Biochemist: The target is a polymerase beta nucleotidyltransferase domain-containing protein from Bacteroidales, possibly just one domain of it. Where is the site?

Structural biologist: It spans strand residues around Lys24 and Leu95, helical ones including Tyr77, Asp90 and Arg91, and adjoining loops. Every structure and binding outcome here is a computer prediction, not a measurement.

Biochemist: The target sequence is: MYGLSDTVITDICSVFRSFPNIDKVLIFGSRAKGTYSEGSDIDLAAVGENITFNQLMDINIQIEDLGLLYKVDVVDYNKNVGTPIGEHIDRVGLLFYEKQ

The starting nanobody, numbered sequentially along its chain, is: QVQLQESGGGLVQAGGSLRLSCAASGHSISLYAMGWFRQAPGKEREFVGAIGWSGLVTSYADSVKDRFTISRDNAKNTVYLEMNNLKPEDTAVYYCAASPEIGVENRGPEAYDYWGQGTQVTVSS

The predicted pose of the binder on its target:
Amino acid sequence: MYGLSDTVITDICSVFRSFPNIDKVLIFGSRAKGTYSEGSDIDLAAVGENITFNQLMDINIQIEDLGLLYKVDVVDYNKNVGTPIGEHIDRVGLLFYEKQ
Amino acid sequence: QVQLQESGGGLVQAGGSLRLSCAASGHSISLYAMGWFRQAPGKEREFVGAIGWSGLVTSYADSVKDRFTISRDNAKNTVYLEMNNLKPEDTAVYYCAASPEIGVENRGPEAYDYWGQGTQVTVSS
């Protein structure tokens, strides 16, 4: 899915499961549009209440510790509402992770 | 599971206006992209428009662009379709739909997981 193996998706989702205030994560960018190349970034938007900068940093560290061959960028969906990134997510975003 | 119920349909003269509501229960619509579809007798269900998770991004079928407006009120768990300058060809059953998985650029009914029962809109000439 999204040009990614099930193992890669499962490993990234396991990081988000440790943050109970994250309700879902959307994938956007080229992998959501189907215009990706093999080395394309994994662009993710976390949807949840009271997501802090420190949580986003912690998520990035835990994802980096997975040792993936991809750059993974995680943004806060709510802080990007009304911006070009937020509009792009609303237009093409796809469900990547859902809590539960 | 989210449950959807449309209301506000009825008979209206050409050139008139109607506002449809789609009340959701079971889940917050903030988790869903929301769409409106319609089906006239003997025709396939067609895309009318959709609104993204934030409420700021919309997509409309060309046939209704500039006449119809979709809005959402996540606090009331409700989506609206304002229909202005109605034409006889707008006569159809109107359906509200929800997708947890897609943004507004995907216009196919197969991309939507949850559907309401529909509300009839009849536009007389």
């Amino acid at each position: 899915m999204y040009g990614l193996s099930d193992t890669v998706i499962t490993d990234i989702c396991s990081v988000f499961r440790s943050f109970p205030n994250i309700d879902k994560v959307l994938i956007f960018g080229s992998r959501a549009k189907g215009t990706y190349s093999e080395g394309s970034d994994i662009d993710l938007a976390a949807v949840g209440e009271n997501i802090t900068f420190n949580q986003l940093m912690d998520i990035n560290i835990q994802i980096e510790d997975l040792g993936l061959l991809y750059k993974v960028d995680v943004v806060d969906y709510n802080k990007n509402v009304g911006t070009p990134i937020g509009e792009h997510i609303d237009r093409v975003g796809l469900l990547f992770y859902e809590k539960q | 599971q989210v449950q959807l119920q449309e209301s506000g349909g009825g008979l209206v003269q050409a050139g008139g206006s109607l506002r449809l509501s789609c009340a959701a229960s079971g889940h917050s619509i903030s988790l869903y992209a929301m769409g409106w579809f319609r089906q006239a007798p003997g025709k396939e269900r067609e895309f009318v428009g959709a609104i993204g998770w934030s409420g700021l991004v919309t997509s409309y079928a060309d046939s209704v662009k500039d006449r119809f407006t979709i809005s959402r009120d996540n606090a009331k768990n409700t989506v609206y379709l304002e229909m202005n300058n109605l034409k006889p060809e707008d006569t159809a059953v109107y359906y509200c739909a929800a997708s947890p998985e897609i943004g507004v650029e995907n216009r196919g009914p197969e991309a939507y997981d949850y559907w309401g029962q529909g509300t009839q809109v009849t536009v007389s000439s």

What does Glu105→Asp in its CDR3 do?

Structural biologist: Predicted binding is stronger, making this the current lead. The starting design has no reliable placement, whereas Asp105 lies against the target's Arg91, forming a salt bridge and a backbone-to-backbone hydrogen bond. The shorter side chain probably positions its negative charge better.

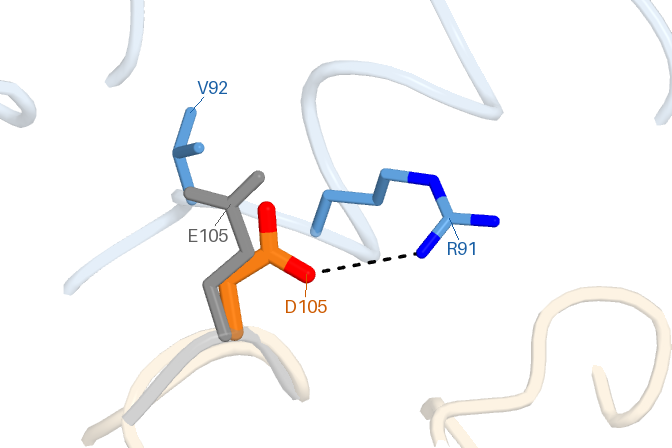
Glu105→Asp beside Arg91 and Val92, with the old side chain gray, the new one orange and target residues blue. Here and below, any dashes link polar atoms that lie close in one sampled model; only those that persist from model to model count as bonds in the text.

Biochemist: And Gly55→Asp in CDR2 with Gly103→Ala in CDR3?

Structural biologist: That scores far below the current lead, with no dependable pose. Gly55 grazes the target's Asp90, which might repel another acid, while Gly103 pairs backbones with target Gly93, where a methyl group may not fit. Either could be responsible.

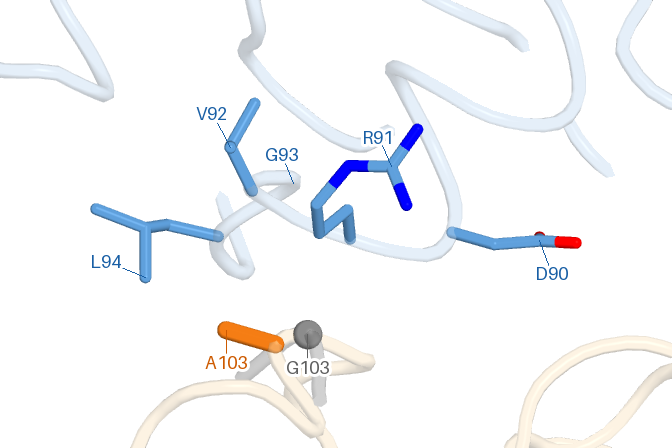
Gly103→Ala near target Asp90, Arg91 and Gly93.

Biochemist: What about Leu56→Ile in CDR2 with Gly103→Asp?

Structural biologist: Predicted binding is much weaker, and the pose becomes uncertain. Leu56 only brushes target Val81 and Gly82, so I suspect the loss of glycine at the Gly93 backbone contact, though the pair cannot establish that.

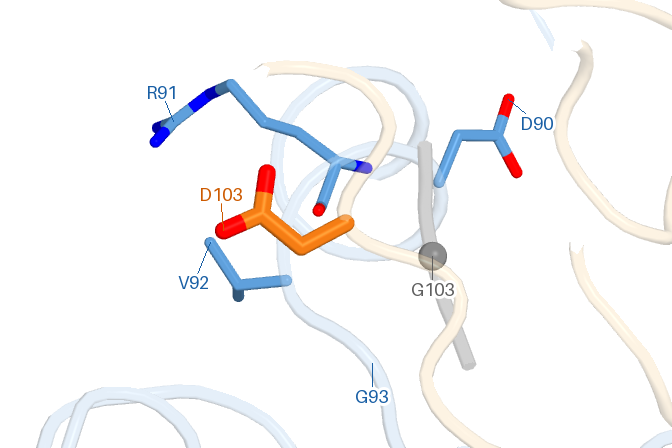
Gly103→Asp with target Asp90 through Gly93.

Biochemist: Val57→Leu in CDR2 with Gly103→Gln?

Structural biologist: This mutant falls far below the current lead and has no convincing placement. Val57 rests against target Glu87, Asp90 and Arg91. Both substitutions add bulk at existing contacts, so either might crowd the interface.

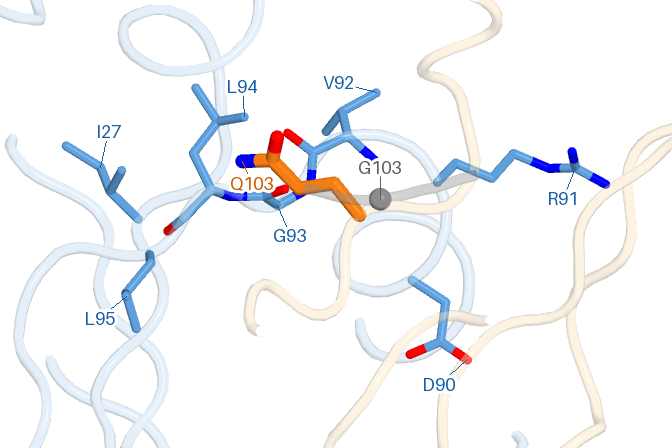
Gly103→Gln laid onto the earlier design's pose, near target Asp90 through Leu95.

Biochemist: How does Glu101→Asp in CDR3 fare?

Structural biologist: It scores below the current lead, without a settled pose. Glu101 leans on target Leu95 and hydrogen-bonds to it, backbone to backbone. Aspartate keeps the charge but may be too short to cover that leucine.

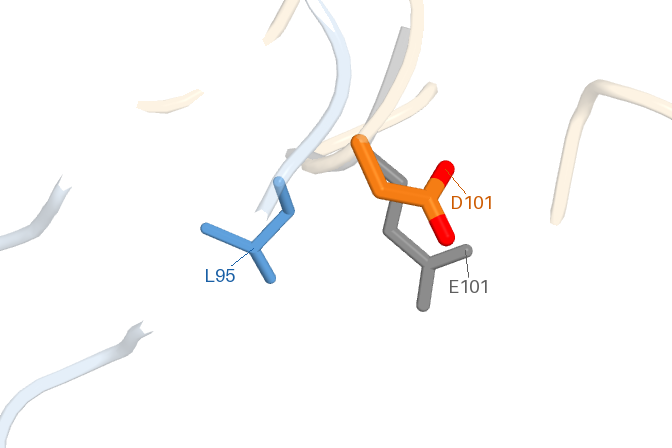
Glu101→Asp beside target Leu95.

Biochemist: And Val104→Pro, further along that loop?

Structural biologist: Predicted binding is far weaker, and no clear pose remains. Val104 touches target Arg91 and bonds through its backbone to those of Asp90 and Arg91. Proline lacks an amide hydrogen and restricts the chain, which probably disrupts this pairing.

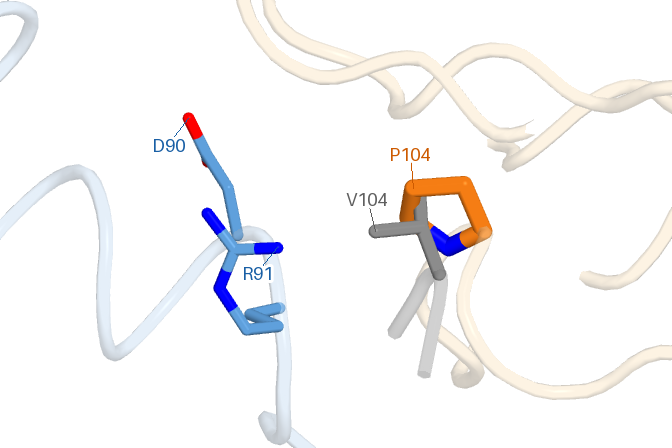
Val104→Pro beside target Asp90 and Arg91.

Biochemist: What happens with Trp53→Ile in CDR2?

Structural biologist: It scores above the current lead and replaces it. Tryptophan covers target Leu26, Asp90 and Gly93; isoleucine meets Tyr77 instead, and the binder's Ile102 takes up Leu26. Yet backbone hydrogen bonds disappear, from binder Ser54 to Tyr77 and Asp90, and from binder Glu101 to Leu95. The contacts alone don't explain the gain.

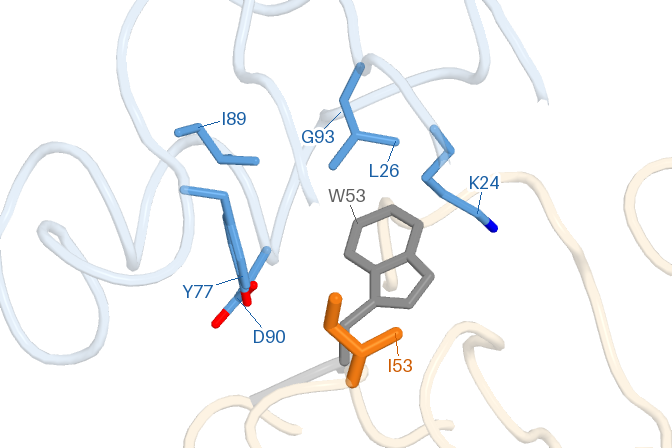
Trp53→Ile among target Leu26, Tyr77, Asp90 and Gly93.

Biochemist: Thr58→Ser, also in CDR2?

Structural biologist: Predicted binding is essentially unchanged, so threonine stays. Its backbone hydrogen bond to target Arg91 gives way to a glancing contact, suggesting that bond contributes little.

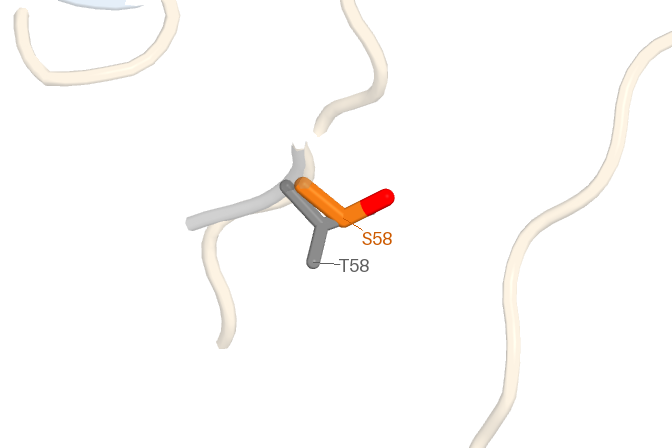
Thr58→Ser, with no target residue close enough to be drawn.

Biochemist: What about Pro100→Asn with Ile102→Gly in CDR3?

Structural biologist: The pair scores far above the current lead, and both carry forward. Asn100 keeps proline's backbone hydrogen bond to target Lys24. Gly102 gives up isoleucine's Leu26 contact and Gly93 backbone bond, merely skimming Asp90 and Gly93, while binder Ser54 regains its bond to Tyr77. A more flexible loop may settle better, but neither substitution can take sole credit.

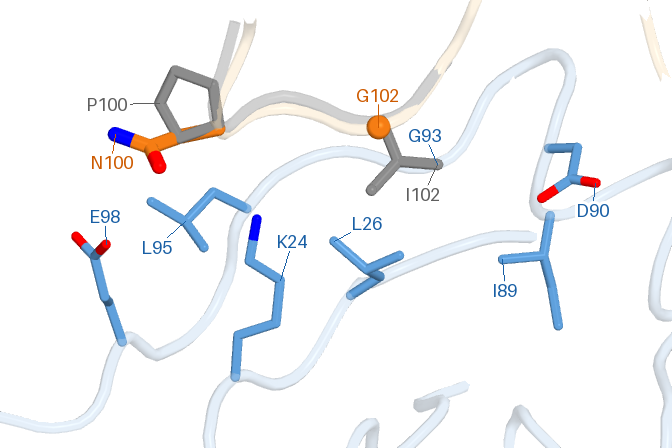
Pro100→Asn and Ile102→Gly near target Lys24, Leu26, Gly93 and Glu98.

Biochemist: And Ser54→Thr in CDR2?

Structural biologist: Predicted binding is much weaker, with the placement now unreliable. Ser54 sits against target Val81 and hydrogen-bonds to Asp90, besides its backbone bond to Tyr77. Threonine keeps the hydroxyl, but its extra methyl probably finds no room.

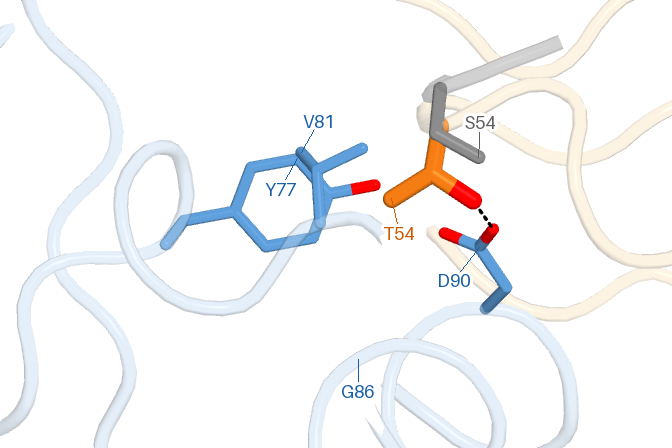
Ser54→Thr among target Tyr77, Val81 and Asp90.

Biochemist: What does Gly103→Phe do alone?

Structural biologist: It scores far below the current lead. Phenylalanine reaches target Val92, and its backbone bond shifts from Gly93 to Asp90. Binder Glu101 gains contact with Leu95, but Val104 and Asp105 both lose their backbone bonds to Arg91. A side chain here apparently pushes the loop out of register, which would also fit the earlier paired substitutions.

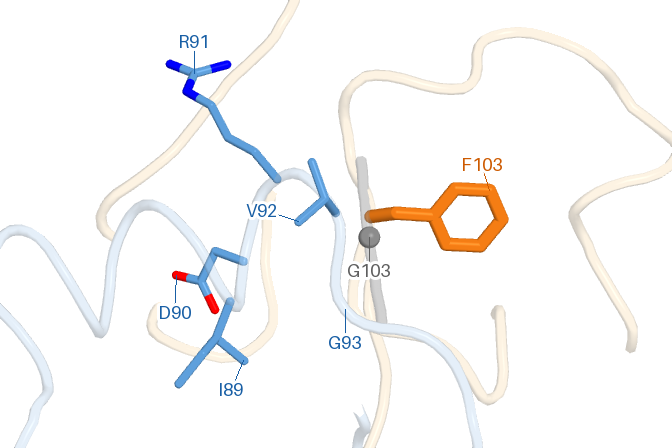
Gly103→Phe beside target Asp90, Arg91, Val92 and Gly93.

Biochemist: How about Leu31→Val in CDR1?

Structural biologist: Predicted binding is weaker. Like leucine, valine touches target Asp23 and makes a backbone hydrogen bond to Lys24, and it adds packing against Lys24 and Val47. Those extra contacts leave the decline unexplained.

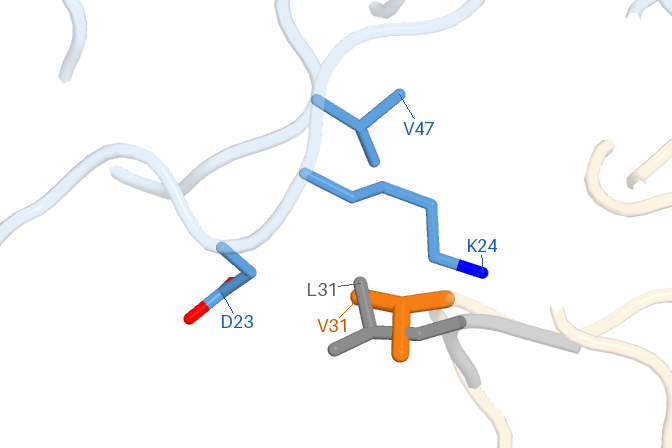
Leu31→Val with target Asp23, Lys24 and Val47.

Biochemist: Ile53→Thr together with Val57→Pro?

Structural biologist: That lands far below the current lead, with no trustworthy pose. Threonine offers target Tyr77 less nonpolar surface, and proline may distort CDR2 where valine meets Glu87, Asp90 and Arg91. Their effects can't be separated.

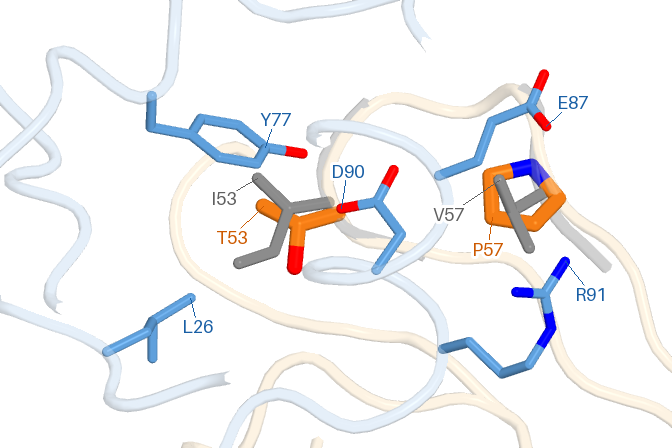
Ile53→Thr and Val57→Pro near target Tyr77, Glu87, Asp90 and Arg91.

Biochemist: What if Asp105→Glu restores the original residue?

Structural biologist: The mutant scores below the current lead. Glutamate keeps the backbone bond and packing with target Arg91 but loses the salt bridge. That supports the idea that reach matters as well as charge.

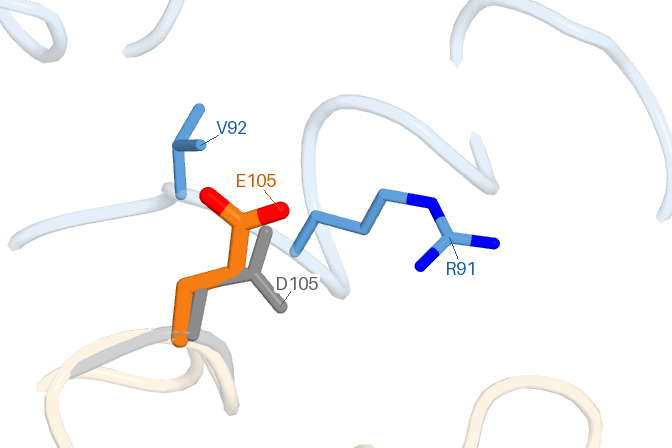
Asp105→Glu beside target Arg91 and Val92.

Biochemist: And Ala33→Val in CDR1 with Gly102→Ile?

Structural biologist: Predicted binding is stronger, so this becomes the current lead. Neither residue at 33 makes lasting target contact, and Ile102 only skirts target Gly93 and Leu94, where glycine skimmed Asp90 and Gly93. Binder Glu101, however, gains both packing and a backbone bond with Leu95. Either substitution might help indirectly by shaping CDR3; evidently glycine is not required at 102.

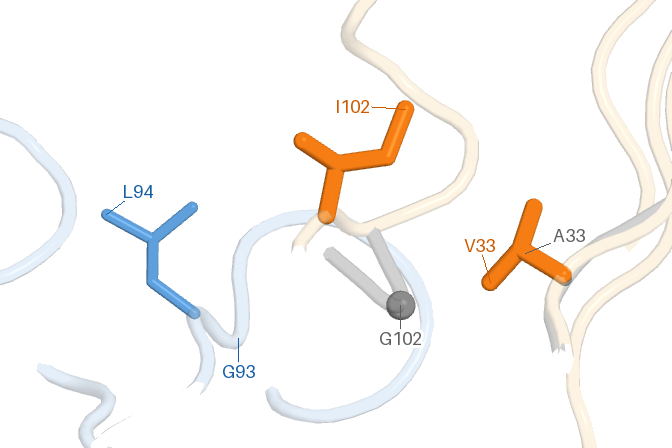
Ala33→Val and Gly102→Ile, with target Gly93 and Leu94, and the old binder laid onto the new pose.

Biochemist: What does Leu31→Gly do?

Structural biologist: It scores below the current lead. The backbone bond to target Lys24 survives, but packing against Asp23 and Lys24 goes, and binder Leu56 leaves Val81. Since valine also falls short, leucine's length and shape probably suit this surface.

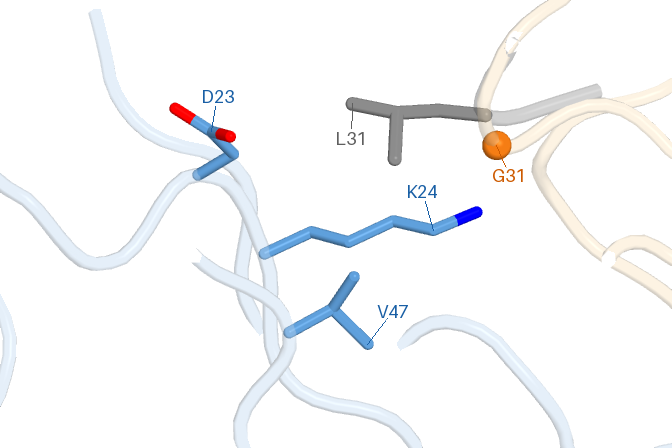
Leu31→Gly near target Asp23, Lys24 and Val47.

Biochemist: Ile53→Trp with Gly103→Glu?

Structural biologist: Predicted binding is far weaker, and the pose is indeterminate. Isoleucine's contact with target Tyr77 and glycine's backbone pairing with Gly93 are both at stake. Tryptophan is compatible with a pose in an earlier lead, so I suspect Glu103 more, without proof.

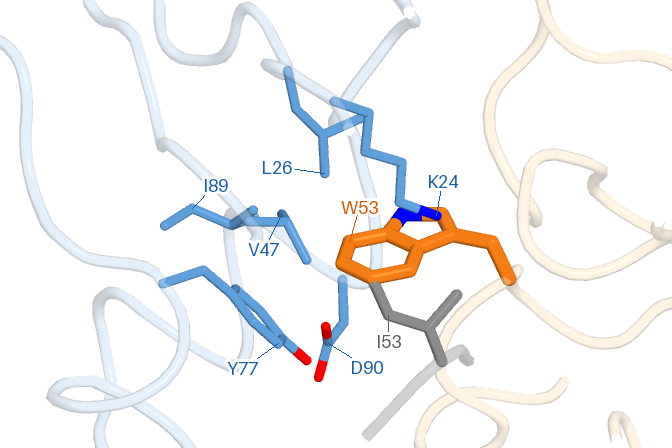
Ile53→Trp among target Leu26, Tyr77 and Asp90.

Biochemist: And Ser54→Gly with Leu56→Tyr?

Structural biologist: This scores below the current lead. Gly54 retains the backbone bond to target Tyr77 but loses serine's Asp90 hydrogen bond and Val81 contact. Tyr56 makes no persistent contact, whereas leucine rests on Val81. Either loss could matter.

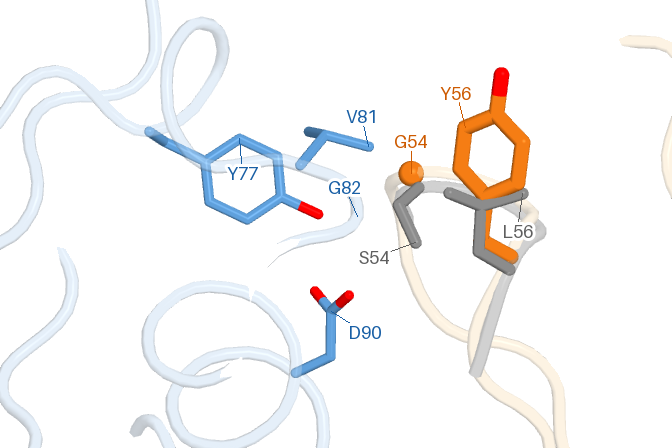
Ser54→Gly and Leu56→Tyr near target Tyr77, Val81 and Asp90.

Biochemist: Which design comes out best overall?

Structural biologist: The one carrying Ala33→Val, Trp53→Ile, Pro100→Asn and Glu105→Asp, with Ile102 restored. It scores far above the start, and its interface is confidently predicted. Its sequence is: QVQLQESGGGLVQAGGSLRLSCAASGHSISLYVMGWFRQAPGKEREFVGAIGISGLVTSYADSVKDRFTISRDNAKNTVYLEMNNLKPEDTAVYYCAASNEIGVDNRGPEAYDYWGQGTQVTVSS

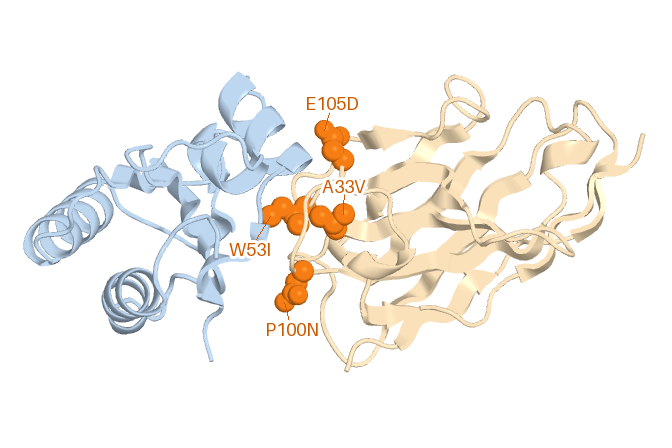
The final complex, target pale blue and binder pale orange, with side chains that differ from the start as orange spheres.

Biochemist: So what does this target want from a binder?

Structural biologist: The predictions favor a CDR3 that pairs backbones with the target's stretch from Asp90 to Leu95. That means glycine at 103, a residue with a free backbone amide such as Val104, and the short acid Asp105 for Arg91. Glu101 lies along Leu95, while polar Asn100 hydrogen-bonds to Lys24 and Glu98.

In CDR2 they favor compact, nonpolar Ile53 against target Tyr77 and the small hydroxyl side chain of Ser54 for Asp90. Leu56 covers Val81, and Val57 meets Glu87, Asp90 and Arg91, though those two are only ever changed in pairs. Position 58 accepts threonine or serine. In CDR1, Leu31 suits target Asp23 and Lys24.

They argue against side chains at 103, proline at 104, branching at 54, shorter residues at 31 or 101, and a longer acid at 105.